Biochemist: A leucine stands out on a strand of our target, an IPExxxVDY family protein from Bacteroidota, beside a positively charged helix. The binder is a nanobody, numbered sequentially along its chain.

Target: MHETTAMARKKLISEPLSYPDLGIIGISSQLKDYRLAYHINLTAALSLTRLDDLPVYQEKEGTLPEFPLFAYYECNRRLHFYLIGNSNHTAKLVPAYRQADYFLLTKGPFDPEHLDSLLRTIRKIEGVQLAFNVEGAKVKNLEGIMTDLELHLVGKGV

Starting nanobody: QVQLQESGGGLVQAGGSLRLSCAASAADISGYYFGWYRQAPGKERAAAAAADSDGDTWAADSVKGRFTISRDNAKNTVYLQMNSLKPEDTAVYYCAAFPEDDPIEIYWGQGTQVTVSS

Backbone model:
């Protein structure tokens, strides 16, 4: 009984950690969210637009904090872009990445050369101290975050 | 797990040169991203130059052509050659590093003062 239940929970956790079409860039910057989005739009030729803050359920705390969110869909590459704040003054979206103030997510057809070019472009933005790739497997609660994001975006075309 | 120690700062006349060193306490830094950062009085810390784990380098526009980052993986050391120094280059210079395959922890040095007199 206990072994069967443990095996079932292990299987569920393992499957949600596989997002082969997801890129994640952590960004250390003291820029305000709208200033960072502006510079990313300018240098990477995107059109990130602010949406309502993203509520993400945090099971351990039993809370539903909200985080800044910008989104853009680039139809030529069929790529979704999401800029999400890692902090809302009282909570962290991904506490393990304390040096990240923001995450830039890309979802869609995987192109490692394009993702590397995007990372290098972000690193050169004045006001960005650090930028780095984040492996999805190392993001605690990635499935919960992605589920809440997808629900938040229903009917918004991004 | 990695400690960084900057050295080579000091007082220099405008137009002069300095070479900063950042010694890392790791067995192998070949997979690491390194950056030199500076914080002038009353300003936020800003990136000056960086070298990624593939050996590509860049420098901020304000120092491009004057500052050159290099690394000696055999000595676990990263350098910043600063030429044609200007008074506006006066700042505390910090080295930072992280392994690009596991960037959860970012390592920072304590900083070294560079003062450029006119």
């Amino acid at each position: 009984m206990h072994e069967t239940t443990a095996m079932a929970r292990k299987k569920l956790i393992s499957e949600p950690l596989s997002y082969p079409d997801l890129g994640i860039i952590g960004i250390s910057s003291q820029l305000k969210d709208y200033r960072l989005a502006y510079h990313i739009n300018l240098t990477a030729a995107l059109s990130l637009t602010r949406l309502d803050d993203l509520p993400v359920y945090q099971e351990k705390e039993g809370t539903l904090p909200e985080f800044p969110l910008f989104a853009y869909y680039e139809c030529n590459r069929r790529l979704h872009f999401y800029l999400i704040g890692n902090s809302n003054h009282t909570a962290k979206l991904v506490p393990a990445y304390r040096q990240a103030d923001y995450f830039l997510l890309t979802k869609g057809p995987f192109d490692p050369e394009h993702l590397d070019s995007l990372l290098r472009t972000i690193r050169k933005i004045e006001g960005v101290q650090l930028a780095f790739n984040v492996e999805g497997a190392k993001v605690k609660n990635l499935e919960g975050i992605m589920t809440d994001l997808e629900l938040h975006l229903v009917g918004k075309g991004v | 797990q990695v400690q960084l120690q900057e050295s080579g700062g000091g007082l220099v006349q405008a137009g002069g040169s300095l070479r900063l060193s950042c010694a890392a306490s790791a067995a192998d830094i070949s997979g690491y991203y390194f950056g030199w950062y500076r914080q002038a009085p009353g300003k936020e810390r800003a990136a000056a130059a960086a070298a990624d784990s593939d050996g590509d380098t860049w420098a901020a526009d304000s120092v491009k052509g004057r500052f050159t980052i290099s690394r000696d993986n055999a000595k676990n050391t990263v350098y910043l050659q600063m030429n044609s120094l200007k008074p506006e280059d006066t700042a505390v210079y910090y080295c930072a590093a992280f392994p690009e395959d596991d960037p959860i922890e970012i390592y920072w040095g304590q900083g070294t003062q560079v003062t450029v007199s006119s």

Structural biologist: That is the target's Leu130. Every structure and outcome here is computed, so however believable, none is a measurement. Each round is compared with the best design so far, the reference.

Biochemist: Round one is F98L/P99D, in CDR3. Phe98 rests against the target's Leu130 and Phe132, while Pro99 has no steady partner. What happens?

Structural biologist: Predicted binding is stronger, and this becomes the reference. Leu98 keeps both contacts and Asp99 makes no lasting one. The nanobody's Tyr33 now reaches Leu130, and its Pro103 backbone hydrogen-bonds to the target's Gln99. The loop may settle better, but neither change can be credited alone.

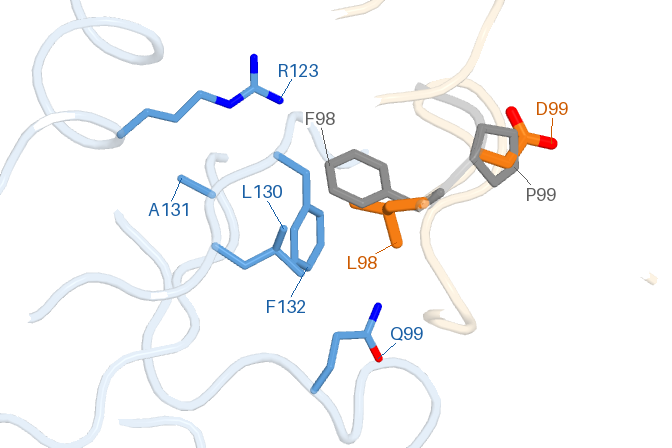
F98L/P99D near the target's Leu130 and Phe132, with old side chains gray, new ones orange and target residues blue. The close-ups each come from a single predicted structure, whose polar contacts are dashed; the text counts only contacts that most of the models share.

Biochemist: And P103V? Besides that hydrogen bond, this CDR3 proline lies against the target's Tyr97 and Phe132.

Structural biologist: The variant ranks far lower, with no reliable placement on the target. Proline's ring probably both fixes the loop's shape and fits the aromatic surface.

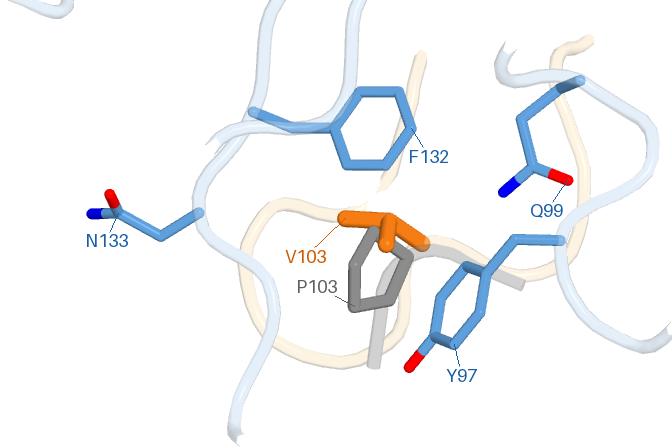
P103V with the target's Tyr97, Gln99 and Phe132.

Biochemist: In CDR2, Trp58 leans on the target's Lys124 and hydrogen-bonds to its backbone. What does W58N do?

Structural biologist: It gives a poorer predicted binder. Asn58 still touches Lys124 but loses the hydrogen bond, and the nanobody's Asp54 loses its salt bridge to Arg120. The smaller side chain may support CDR2 less well against the helix.

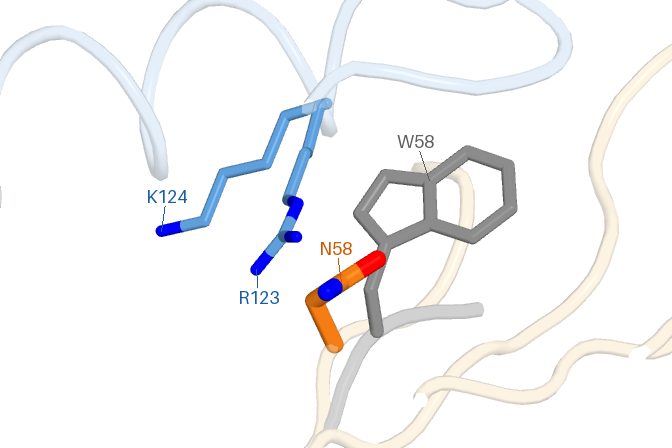
W58N beside the target's Arg123 and Lys124.

Biochemist: Next is I104V, in CDR3. Ile104 contacts the target's Tyr97, and its backbone bonds to Gln99.

Structural biologist: The ranking is essentially unchanged, so the reference stays. Val104 retains the Tyr97 contact without the hydrogen bond. Isoleucine's extra carbon apparently adds little.

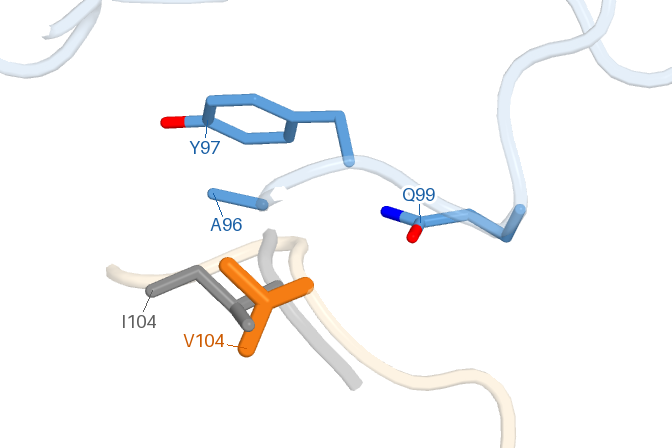
I104V near the target's Ala96, Tyr97 and Gln99.

Biochemist: What about I104R, replacing the same isoleucine against Tyr97?

Structural biologist: That is a better predicted binder and the new reference. Arg104 keeps the Tyr97 contact and the backbone bond to Gln99, and also reaches the target's Ala96. Its long, flexible chain may lie well along this loop. The gain comes even though the nanobody's Asp102 loses its salt bridge to Lys138.

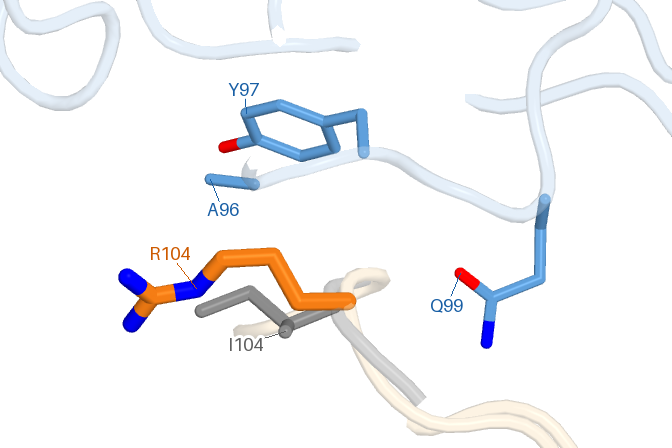
I104R alongside the target's Ala96, Tyr97 and Gln99.

Biochemist: Then L98P/D102F. Leu98 covers the target's Leu130 and Phe132, and Asp102 now lacks a steady contact.

Structural biologist: Predicted binding is much weaker, and no dependable complex emerges. Proline could distort the backbone, or phenylalanine could be awkwardly exposed, but the pair doesn't separate those explanations.

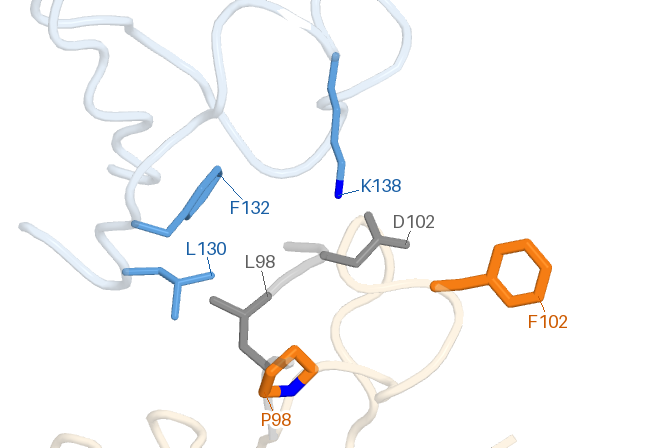
L98P/D102F laid onto the reference pose, with the target's Leu130, Phe132 and Lys138.

Biochemist: How does E100D/R104D fare? The nanobody's Glu100 forms a salt bridge with Arg123, and Arg104 lies along Ala96 and Tyr97.

Structural biologist: It ranks far lower, with an uncertain pose. The shorter Asp100 might fall short of Arg123, while Asp104 reverses a charge and offers little packing surface. Either or both could be responsible.

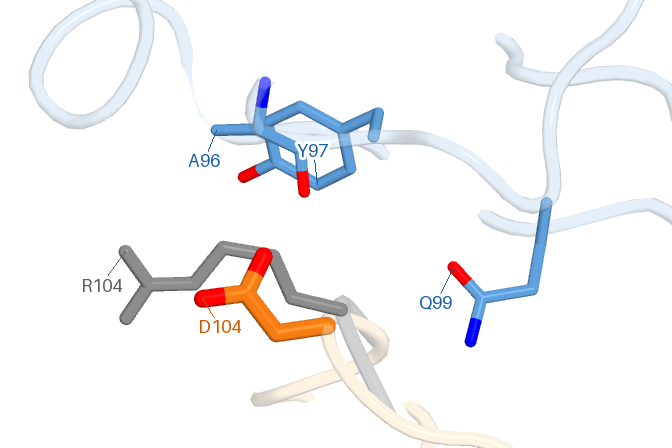
R104D laid onto the reference pose, near the target's Ala96, Tyr97 and Gln99.

Biochemist: Take L98V, where the leucine spans the target's Leu130 and Phe132.

Structural biologist: This is expected to be a weaker binder. Val98 touches Leu130 but no longer Phe132, so it seems too short to cover the whole hydrophobic patch.

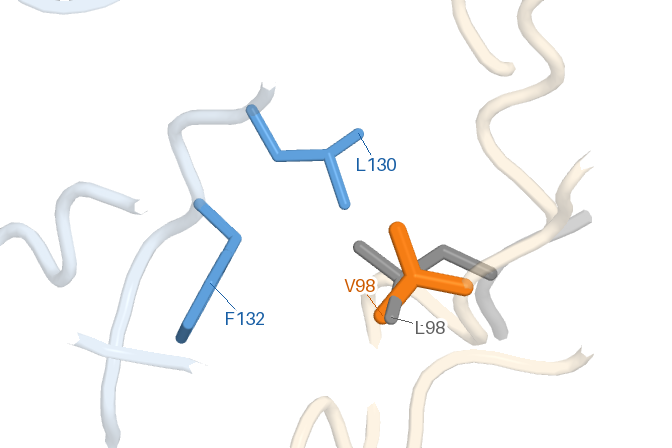
L98V facing the target's Leu130 and Phe132.

Biochemist: And L98K, against those same two residues?

Structural biologist: It is a far poorer predicted binder, with no convincing fit. Lysine has the length, but it probably brings a charge onto a nonpolar surface without a partner to replace the lost water.

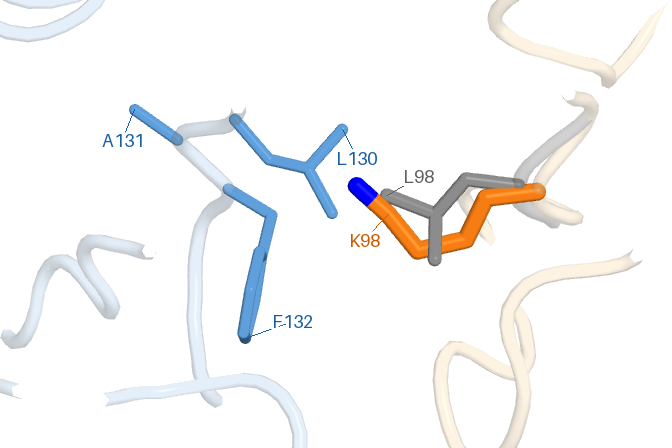
L98K laid onto the reference pose, by the target's Leu130, Ala131 and Phe132.

Biochemist: L98E puts the opposite charge where leucine meets that patch.

Structural biologist: Again predicted binding is much weaker and the placement unreliable. With both signs disfavored, the likely problem is burying any charge there.

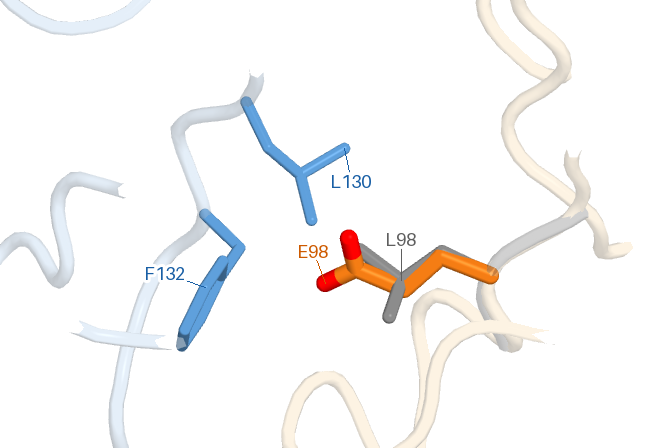
L98E laid onto the reference pose, by the target's Leu130 and Phe132.

Biochemist: What about Y33N/E100R? Tyr33, in CDR1, rests on the target's Arg123 and Leu130, and Glu100 pairs with Arg123.

Structural biologist: It ranks much lower and has no trustworthy pose. Arg100 could repel Arg123, and Asn33 gives up an aromatic ring. This round alone can't divide the blame.

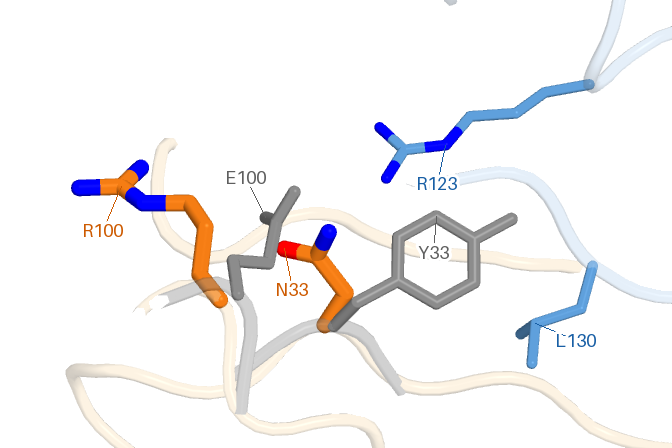
Y33N/E100R laid onto the reference pose, with the target's Arg123 and Leu130.

Biochemist: Now R104W, replacing the arginine that runs along the target's Ala96 and Tyr97.

Structural biologist: Expect a far weaker binder, with no settled position on the target. Isoleucine, valine and arginine are all accommodated, so tryptophan's broad, rigid ring may simply not fit.

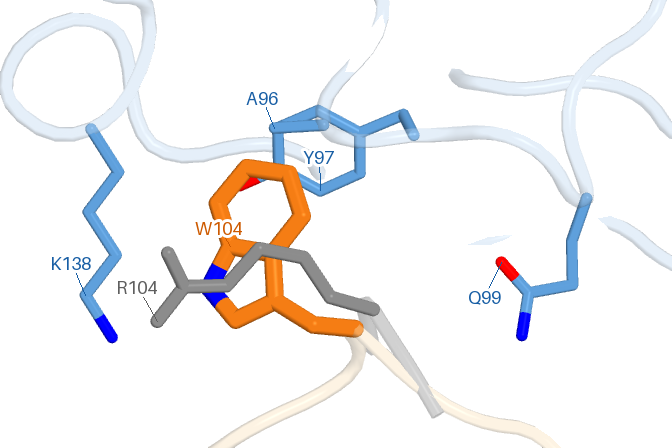
R104W laid onto the reference pose, near the target's Ala96, Tyr97 and Gln99.

Biochemist: In CDR2, Asp54 makes a salt bridge with the target's Arg120. What comes of D54T?

Structural biologist: Predicted binding is about the same, and the change isn't kept. Thr54 only grazes Arg120. The nanobody's Asp52 and Asp56 also pair with that arginine from the outset, which may make this bridge dispensable.

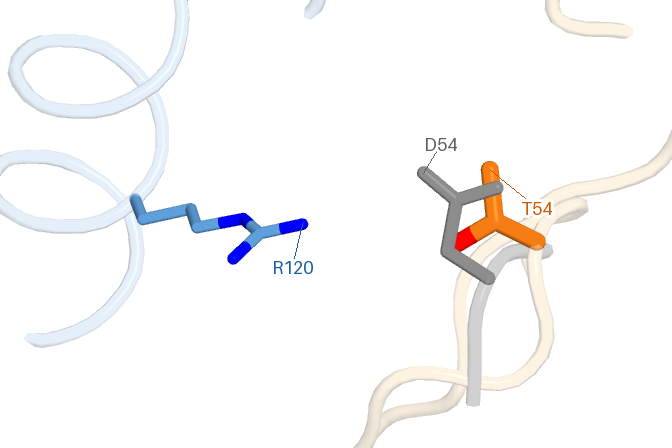
D54T next to the target's Arg120.

Biochemist: And Y33N by itself, removing the ring that contacts the target's Arg123 and Leu130?

Structural biologist: It is a much poorer predicted binder, without a credible pose. Asparagine is probably too small and polar to cover those side chains. This change could account for the Y33N/E100R result, so E100R's own effect remains unknown.

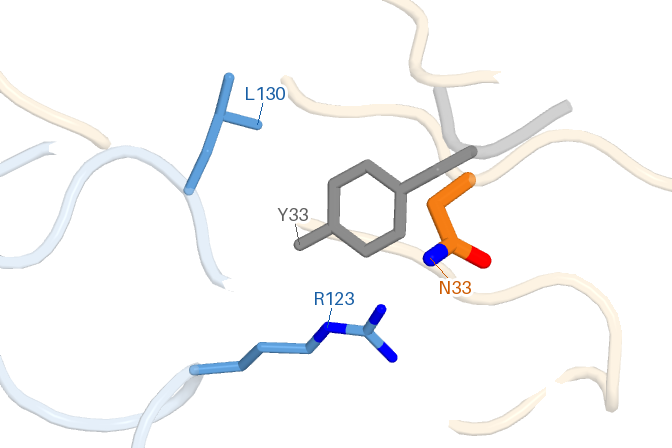
Y33N laid onto the reference pose, with the target's Arg123 and Leu130.

Biochemist: Next, D101G in CDR3. The backbone of Asp101 hydrogen-bonds to the target's Lys138.

Structural biologist: It ranks about level with the reference, which stays. Gly101 makes the same bond, as one might expect when a contact needs no side chain.

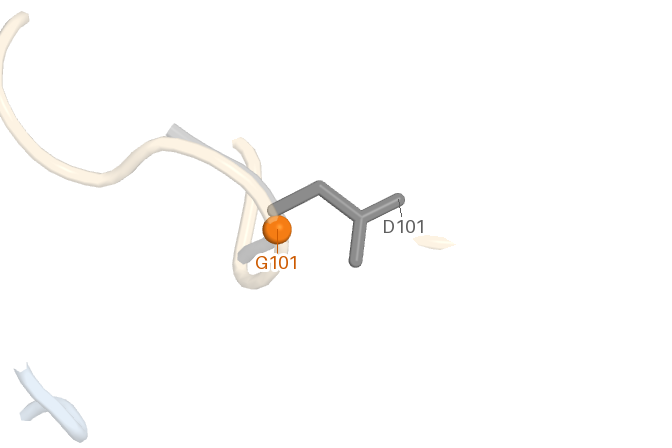
D101G, with no target residue close enough to be drawn.

Biochemist: What of W58Y/E100D? In this reference, Trp58 lies against the target's Arg123 and Lys124, and Glu100 bridges to Arg123.

Structural biologist: Predicted binding is far weaker, and the pose is unresolved. Both changes could loosen the hold on the helix. E100D now appears in two low-ranking pairs, which is suggestive, but neither isolates it.

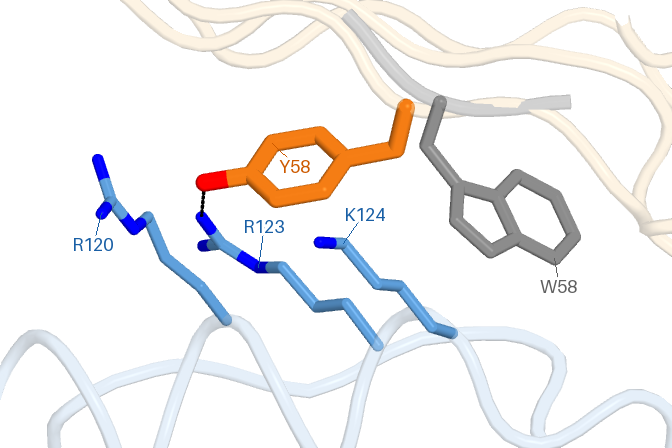
W58Y laid onto the reference pose, near the target's Arg120, Arg123 and Lys124.

Biochemist: And D52Y? Asp52, in CDR2, forms a salt bridge with the target's Arg120.

Structural biologist: This is expected to be a much stronger binder, and it becomes the reference. Tyr52 lies against the target's Arg123 and Leu130 and hydrogen-bonds to the backbone of Ala131. It seems to trade a redundant charge pair for a ring linking helix and strand.

Its neighbors adjust too. The nanobody's Tyr33 leaves Arg123 and bonds to the backbone of the target's Gln129. Framework Ala47 gains packing and a backbone bond with Gln129, while framework Tyr37 and Arg45 lose their hydrogen bonds to it.

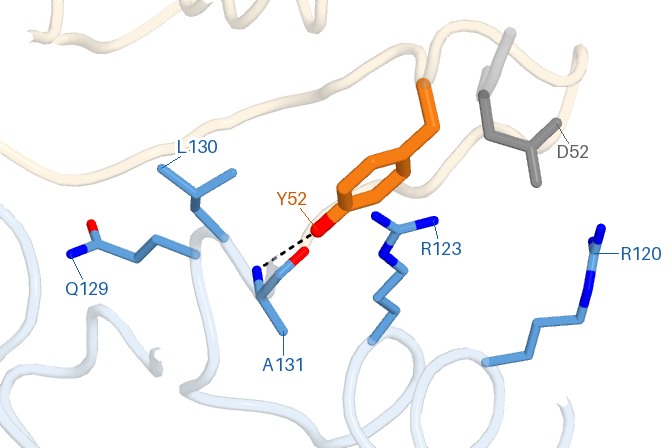
D52Y among the target's Arg120, Arg123, Gln129, Leu130 and Ala131.

Biochemist: Which design is best overall?

Structural biologist: The one carrying D52Y/F98L/P99D/I104R. It ranks far higher than the start, and its interface is predicted with confidence.

Final nanobody: QVQLQESGGGLVQAGGSLRLSCAASAADISGYYFGWYRQAPGKERAAAAAAYSDGDTWAADSVKGRFTISRDNAKNTVYLQMNSLKPEDTAVYYCAALDEDDPREIYWGQGTQVTVSS

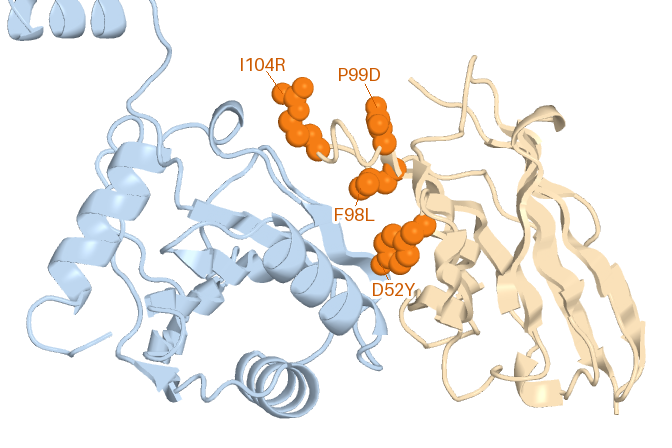
The final complex, with the target pale blue, the nanobody pale orange and side chains that differ from the start as orange spheres.

Biochemist: So what does this target want from a binder?

Structural biologist: The predictions favor nonpolar cover over its Leu130 and Phe132, supplied by the nanobody's Tyr33, Tyr52, Leu98 and Pro103. The two tyrosines also hydrogen-bond to the strand's backbone. At nanobody position 104, they favor a long, flexible arginine along the target's Ala96 and Tyr97.

Toward the helix, they support keeping the nanobody's Trp58 over asparagine, although it has no steady contact in the final model. Glu100 retains its bridge to the target's Arg123, but its importance is never tested alone. Nanobody positions 54 and 101 look tolerant, and around the target's Arg120 one acid is profitably exchanged for an aromatic ring.

In the nanobody, the predictions argue against a charged or shorter side chain at 98, a small polar one at 33, valine in place of Pro103, and a bulky ring at 104.